Designing a minibinder against a papain-like cysteine protease family protein from Amycolatopsis japonica

Target sequence: MRKPFRSMVAVAVAVAGLSFGSPVTATAATAAYPDSYENDISMRVQEHSMWCWAASGSTLAAFHGVSVSQTKFCQYVHGGTGTTCADEGAWLREIQPAFEKLGFSSSGTTSKSVSYETIQRELSSGRPIPTDIHWRSGGGHIQLLYGYDKDGELIYWGDPGPDSERYNWGTYDYYLSNDSFTWAESLVGVKR

Starting binder sequence: MTQMEKFAEVLDKFVEAGKIDAEIRREILRILAALEPSLNTRQLFREFMRLLKQFKAEYARAQQ

In silico complex, binder last:
Amino acid sequence: MRKPFRSMVAVAVAVAGLSFGSPVTATAATAAYPDSYENDISMRVQEHSMWCWAASGSTLAAFHGVSVSQTKFCQYVHGGTGTTCADEGAWLREIQPAFEKLGFSSSGTTSKSVSYETIQRELSSGRPIPTDIHWRSGGGHIQLLYGYDKDGELIYWGDPGPDSERYNWGTYDYYLSNDSFTWAESLVGVKR
Amino acid sequence: MTQMEKFAEVLDKFVEAGKIDAEIRREILRILAALEPSLNTRQLFREFMRLLKQFKAEYARAQQ
Repeated sequence: MRKPFRSMVAVAVAVAGLSFGSPVTATAATAAYPDSYENDISMRVQEHSMWCWAASGSTLAAFHGVSVSQTKFCQYVHGGTGTTCADEGAWLREIQPAFEKLGFSSSGTTSKSVSYETIQRELSSGRPIPTDIHWRSGGGHIQLLYGYDKDGELIYWGDPGPDSERYNWGTYDYYLSNDSFTWAESLVGVKR
Repeated sequence: MTQMEKFAEVLDKFVEAGKIDAEIRREILRILAALEPSLNTRQLFREFMRLLKQFKAEYARAQQ
């Protein structure tokens, strides 16, 4: 299996001005992050109606090399034994304990929607971002951002919904807010 | 909105910004339409981005 050993982290380079006898305003005119980046997630389908978070969370764990079933992920969040776990929702802050129990060095930090720069930093550093979108019709849905392209201000996300396109894309502005949903929360910085 | 319609909208923005021209937009859409029956959503999107980057770079060089 190919391993993506190349993390394209753009190094900021200060450029000294060429003006003689003048103070130099050094502009770090370098891209801090690659123009585009894609993490090779294998997006899972939710096994139960309320388990968007278990599918997205276990997808993220597997991307980081930690194999876990949705049921086991759910048990870390809601409890349960053997082969059972309740078909119940979870907020992003409630899935953090699962990553802790799986041995992640960081279970991340919850926030609102994040800037495009934060998306670029996190994704190009190998940290796909769980998101919580809120449907205007009511309810929420947890997905997983995995890639971007700055030139079109595009983002790519995995959707665990059984009837949804598994891998989708759109503009950052569309994802922030549209006729169907708003981007309410993110879990940033989940890392092994 | 269909995936082909989404591609067309993005390409319109690139034409408006002068990063490609209308002929390149038409060619990209023609290629993608030919590929669409053979590719899933993720594969077709990756082909779109590959073609766009290639044509944008070629266009920029031709403008120099």

All structures and binding outcomes here are computed predictions rather than experimental measurements.

Trial 1. The change R42->E, in the binder's third helix, is disfavored by the calculation. In the starting design, which is the incumbent, R42 forms a salt bridge with target E38, hydrogen-bonds to the backbone of target I41, and both packs against and hydrogen-bonds to target Y167. The variant has no reliable predicted pose. Glutamate probably repels E38, and it cannot donate hydrogen bonds as arginine does.

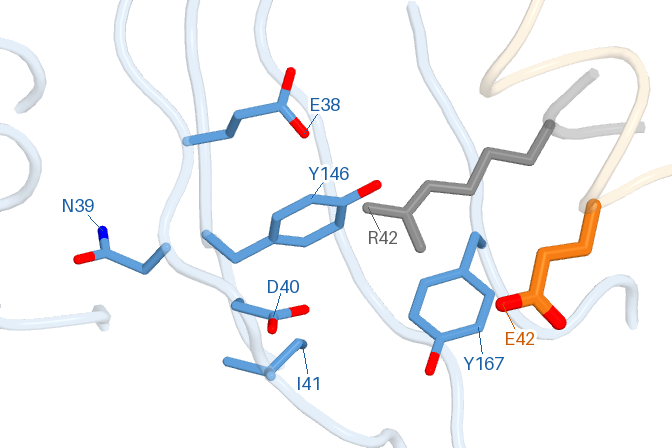
R42->E near target E38, I41 and Y167, with the old side chain in gray, the new one in orange and target residues in blue. Each close-up shows one of several predicted models, with close polar atoms joined by dashes; only those that persist from model to model count as bonds in the text.

Trial 2. With R42->F at the same position, the calculation disfavors the variant. A phenyl ring could in principle pack against target Y167, but it offers nothing to the carboxylate of E38 or the backbone of I41. The binder again cannot be placed with confidence, which suggests that packing alone does not replace arginine's polar contacts.

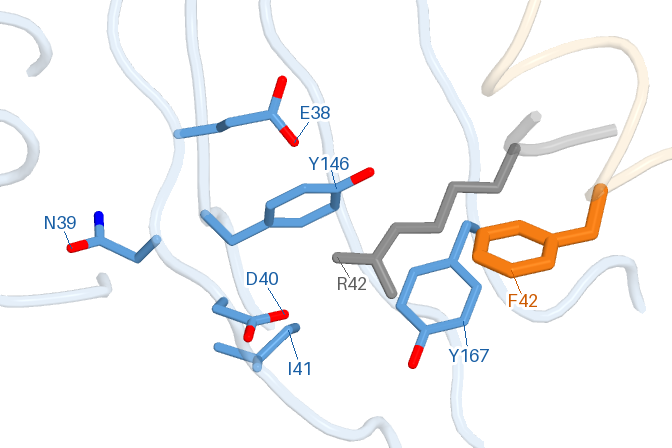
R42->F with target E38, I41, Y146 and Y167.

Trial 3. Q3->Y, near the start of the binder's first helix, is disfavored. Q3 only grazes target W169 in the incumbent, yet the tyrosine variant has no dependable pose. A bulky ring may be hard to accommodate here, although so faint an original contact does little to explain the result.

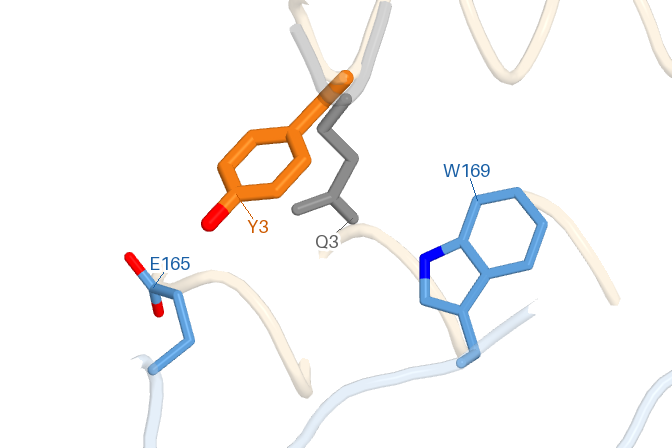
Q3->Y beside target E165 and W169, with the variant laid onto the earlier design's pose.

Trial 4. The calculation strongly disfavors R42->L in the third helix. Leucine suits a helix well, but it is shorter than arginine and has no charge or side-chain donor for target E38, I41 and Y167. No convincing complex emerges, and the likely cause is the loss of those polar interactions.

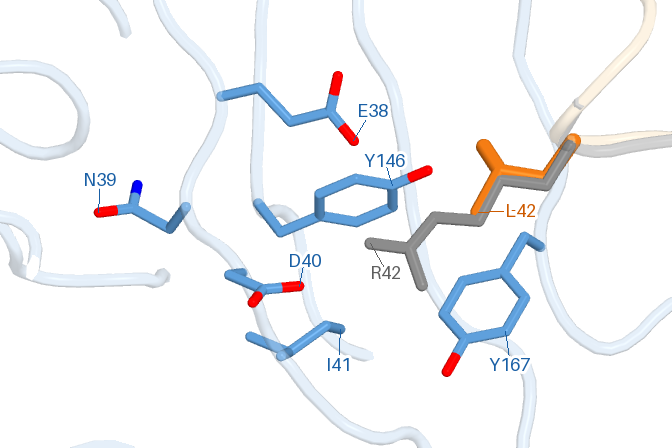
R42->L near target E38, I41 and Y167, with the variant laid onto the earlier design's pose.

Trial 5. T41->I, in the binder's third helix, is neither favored nor disfavored. The threonine hydrogen-bonds to target E165, whereas isoleucine packs against that residue. Elsewhere, binder Q3 gains a hydrogen bond to target W169, and binder R42 loses its hydrogen bond to target Y167. These exchanges appear to balance, so the hydroxyl seems dispensable. The incumbent keeps T41.

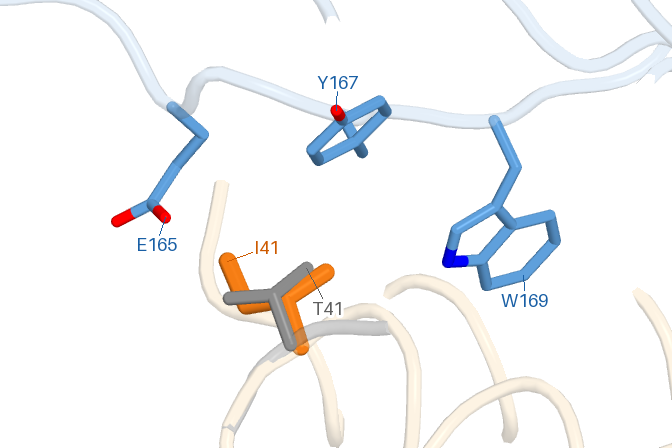
T41->I with target E165, Y167 and W169, with the old binder laid onto the new pose.

Trial 6. R42->P is strongly disfavored by the calculation. Proline removes the side chain that reaches target E38, I41 and Y167, and the predicted placement becomes uncertain. It also lacks a backbone amide hydrogen and may disturb the third helix, but the result for leucine shows that a large loss at this position does not require a helix breaker.

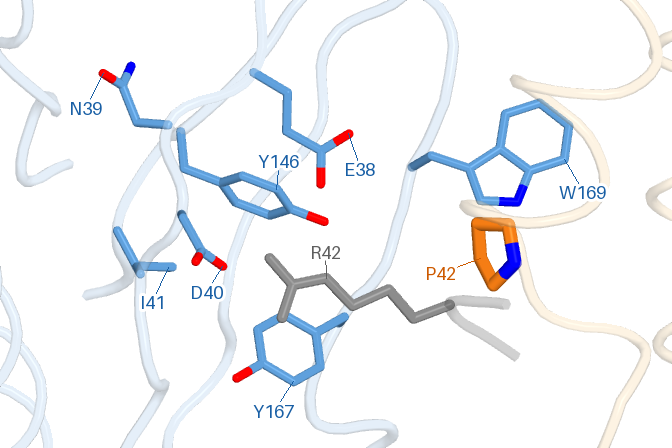
R42->P near target E38, I41, Y167 and W169, with the variant laid onto the earlier design's pose.

Trial 7. For R42->I, the calculation comes out strongly against the change. Isoleucine cannot reproduce the salt bridge to target E38 or the hydrogen bonds to I41 and Y167, and no trustworthy pose results. Acidic, aromatic and aliphatic replacements all fare worse than arginine, so this site appears to call for its combination of reach, positive charge and hydrogen-bond donors.

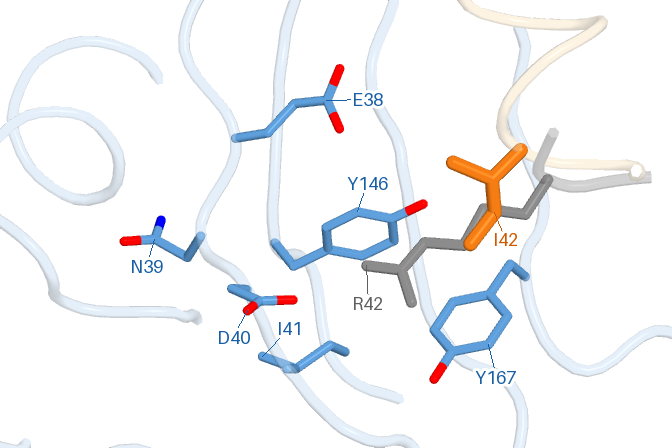
R42->I with target E38, I41, Y146 and Y167.

Trial 8. K53->R, farther along the binder's third helix, is favored by the calculation. Lysine hydrogen-bonds to target S36 and forms a salt bridge with target D149, and arginine keeps the same partners. The contacts therefore do not explain the gain, though the broad guanidinium group may meet them with better geometry. The variant carrying R53 becomes the incumbent.

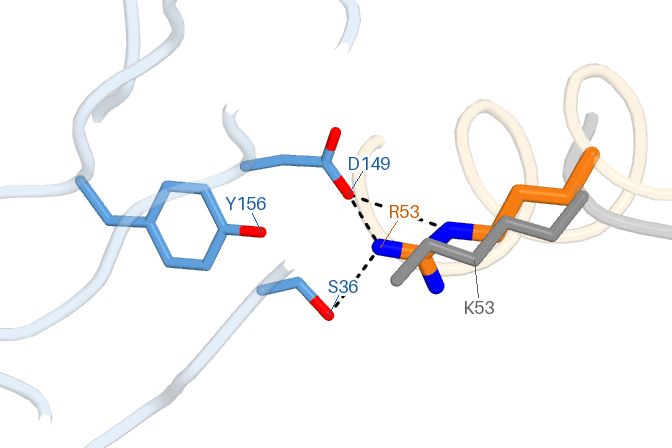
K53->R with target S36, D149 and Y156.

Trial 9. The calculation favors F14->R, in the binder's first helix. Phenylalanine packs on the target loop at D151 and G152. Arginine still packs on D151, and adds a salt bridge to its side chain and a hydrogen bond to its backbone. The pose shifts: binder R42 and R46 gain salt bridges to target D40, R42 picks up a hydrogen bond to the target I41 backbone, and binder F45 leaves target L154. The benefit may come from the local charge pairing, the new pose or both. R14 joins R53 in the incumbent.

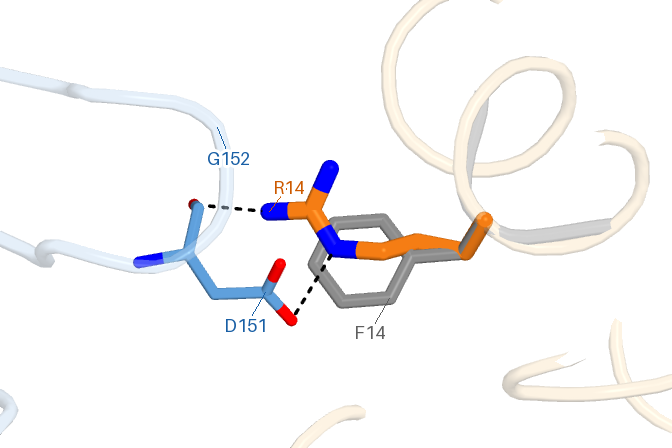
F14->R beside target D151 and G152, with the old binder laid onto the new pose.

Trial 10. F45->W, in the third helix, is strongly disfavored. The incumbent's F45 packs against target Y156 and W169, while the tryptophan variant cannot be positioned reliably. An aromatic patch might seem to invite a larger ring, but the wide, rigid indole probably does not fit the space available.

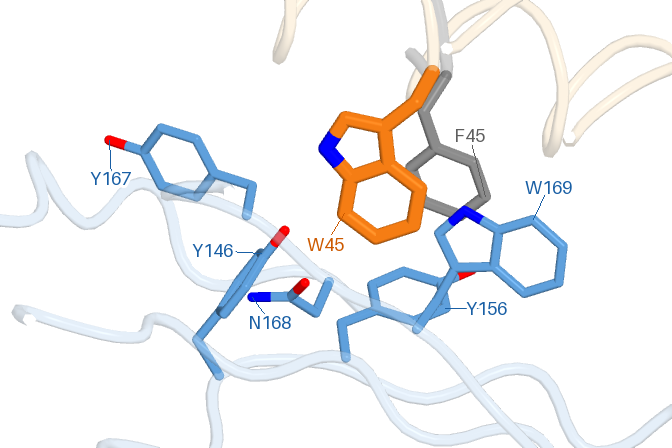
F45->W among target Y146, Y156, Y167 and W169.

Trial 11. The change K19->Q, in the loop after the binder's first helix, is disfavored by the calculation. K19 forms a salt bridge with target D151, which the neutral glutamine only brushes. The pose shifts, and binder T41 no longer packs on target E165. Positive charge near this acidic loop seems to help hold the binder in place, and K19 stays.

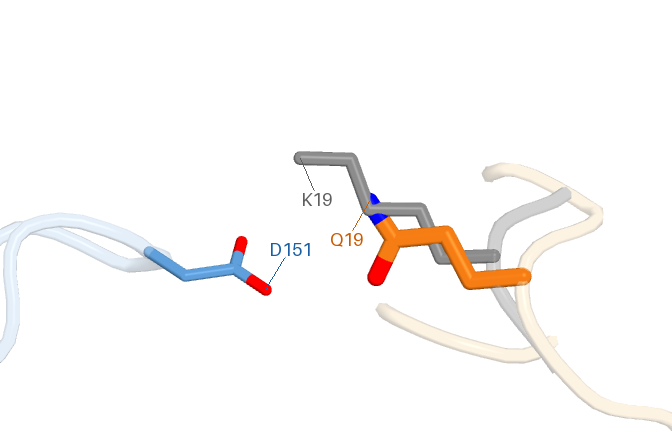
K19->Q beside target D151.

Trial 12. The calculation favors F45->R in the third helix. Arginine preserves phenylalanine's packing on target Y156 and W169 and adds a salt bridge to target E38. Its flexible chain and flat, charged tip plausibly suit an aromatic surface bordered by an acid, without the rigid bulk of tryptophan. As the pose shifts, binder K6 gains a hydrogen bond to target N168 and binder M49 packs on target D151. In exchange, binder V10 and R14 lose their packing on target W169 and D151, respectively, and binder R42 loses its salt bridge to target D40. The incumbent now carries R14, R45 and R53.

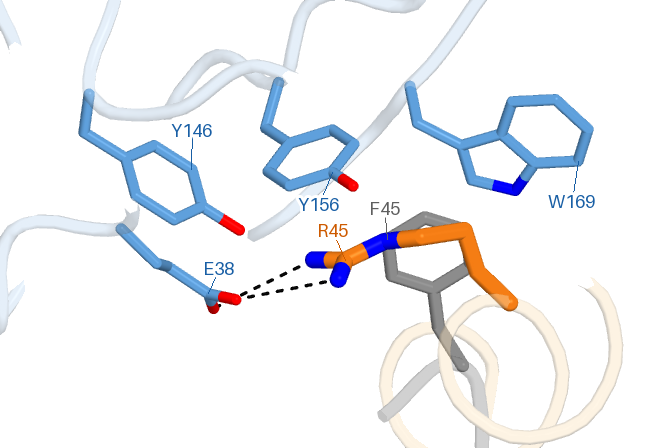
F45->R with target E38, Y146, Y156 and W169.

Trial 13. R53->H, in the third helix, leaves the calculated standing about the same. The salt bridge from R53 to target D149 gives way to a hydrogen bond, and the histidine also packs on target D151. In the shifted pose, binder V10 regains contact with target W169 while binder T41 loses its packing on target E165. A full positive charge seems unnecessary at position 53 if other contacts compensate. R53 is retained.

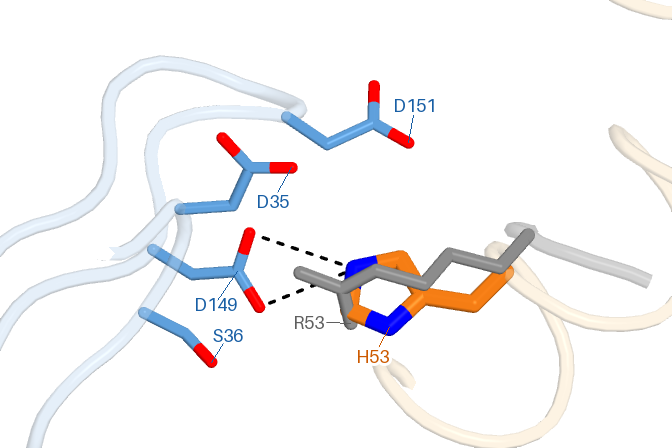
R53->H with target D35, S36, D149 and D151.

Trial 14. R14->F, which restores the original residue in the first helix, is favored by the calculation. In the incumbent, R14 has only a salt bridge to target D151. Phenylalanine instead packs on D151 and G152, and binder V10 returns to target W169. The contrast with trial 9 points to context: arginine is preferred while position 45 is phenylalanine, but the pose that comes with R45 costs R14 its packing, and a ring now seems to fit the loop better. The new incumbent has F14, R45 and R53.

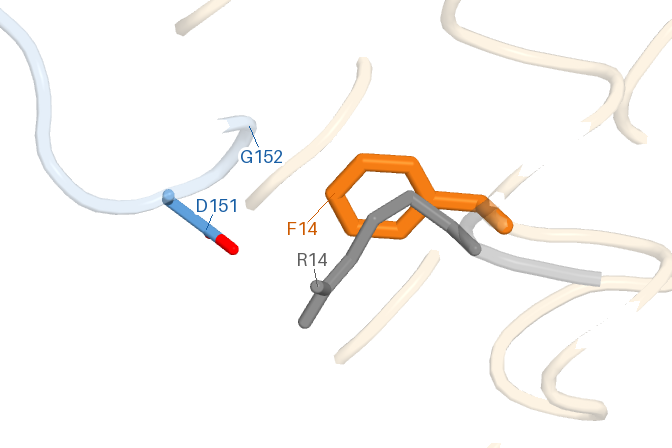
R14->F beside target D151 and G152.

Trial 15. Q3->T, in the first helix, is disfavored. In the current incumbent, Q3 hydrogen-bonds to target W169. Threonine makes only marginal contact there, and binder V10 also loses its packing on W169. Although threonine is polar, it is probably too short to take over the glutamine's hydrogen bond.

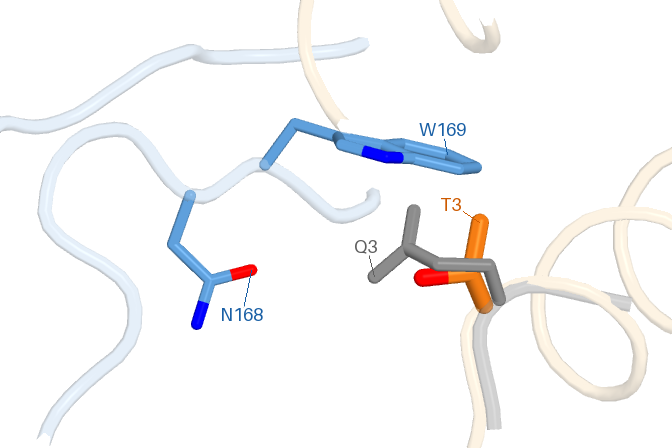
Q3->T with target N168 and W169.

Trial 16. The calculation disfavors F7->S, one turn along the first helix. F7 packs on target W169, which serine scarcely reaches. New contacts appear, with binder M1 on target Y174, binder F48 on W169, and a salt bridge from binder K13 to target D173. However, binder V10 and T41 lose their packing on target W169 and E165, and binder R45 loses a hydrogen bond to target Y146. The scattered gains apparently do not make up for these losses and the missing phenyl ring.

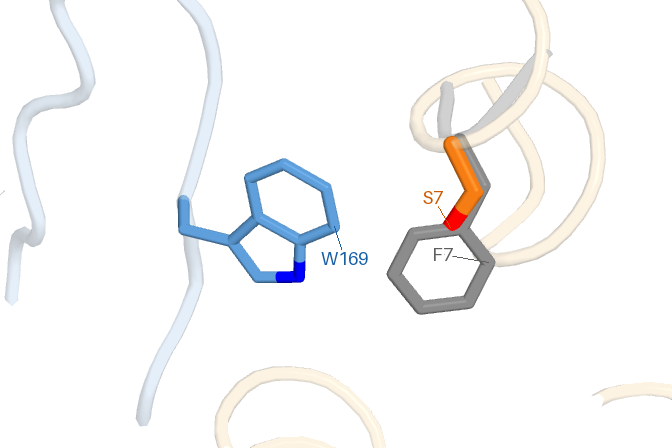
F7->S beside target W169, with the old binder laid onto the new pose.

Trial 17. Q3->A, in the first helix, is disfavored by the calculation. Alanine gives up the hydrogen bond to target W169 and makes no lasting contact with the target. The pose shifts, separating binder V10 from target W169, binder T41 from packing on target E165, and binder R45 from its hydrogen bond to target Y146. Together with the tyrosine and threonine results, this suggests that position 3 suits a slender polar side chain of glutamine's length.

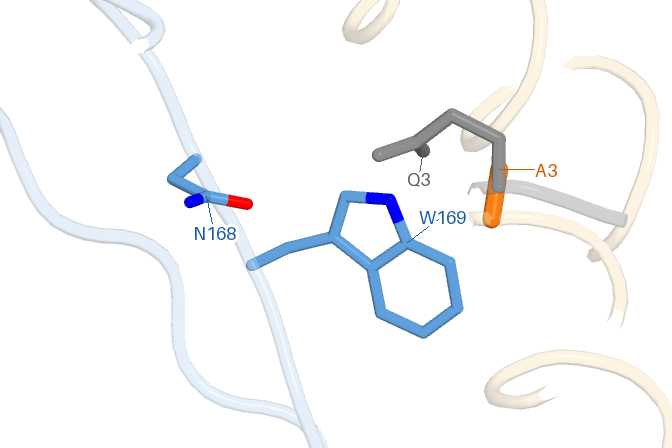
Q3->A with target N168 and W169.

Trial 18. With R46->Q, in the third helix, the calculation shows no clear preference. The salt bridge to target E38 becomes a hydrogen bond, while binder R42 gains a salt bridge to E38 and packs on target Y146. The neighboring arginine appears to take over the charge pairing, with binder R45 also close by. The incumbent keeps R46.

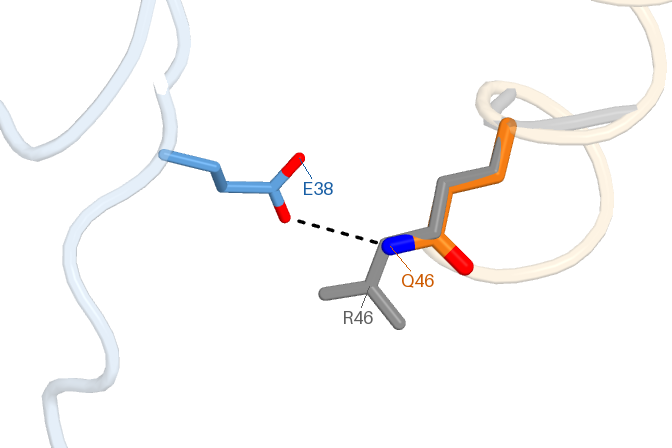
R46->Q beside target E38, with the old binder laid onto the new pose.

The best design overall is the incumbent from trial 14, which differs from the start by F45->R and K53->R. It is strongly favored over the starting design by the calculation, and its predicted interface is confident.

Final binder sequence: MTQMEKFAEVLDKFVEAGKIDAEIRREILRILAALEPSLNTRQLRREFMRLLRQFKAEYARAQQ

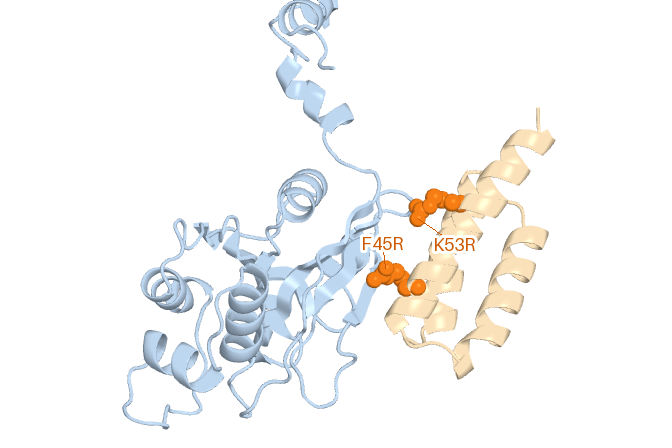
The whole final complex, with the target in pale blue, the binder in pale orange and the side chains that differ from the start as orange spheres.

On this target, the predictions favor a binder that covers the aromatic surface around W169 and brings positive charge to the acids E38, D149 and D151. In the binder's first helix, Q3 hydrogen-bonds to target W169, while K6, F7 and V10 pack on it and K6 also hydrogen-bonds to its backbone and to target N168. Glutamine is preferred at binder position 3 and a large hydrophobic ring at position 7. Against the target loop at D151 and G152, position 14 favors phenylalanine once R45 is present, though arginine is preferred alongside F45.

In the binder's third helix, the predictions favor arginine at position 45, where it packs on target Y156 and W169, hydrogen-bonds to Y146 and pairs with E38. Arginine also outperforms every replacement tried at position 42 in the starting design, although in the final model it only packs on target Y167. Position 53, facing target D149, prefers arginine to lysine and tolerates histidine. Position 41 accepts threonine or isoleucine, and position 46 accepts arginine or glutamine. Binder M49 packs on target D149, D151 and L154, and binder K56 pairs with D151, but neither these residues nor K6 and V10 are tested by substitution.

The predictions argue against acidic or nonpolar residues at binder position 42, tryptophan at 45, serine at 7, and tyrosine or short side chains at 3. They also disfavor neutralizing K19 with glutamine, although that lysine has no steady target contact in the final model. Whenever a change moves the pose, earlier choices deserve another test, because the residue favored at one position can depend on the rest of the interface.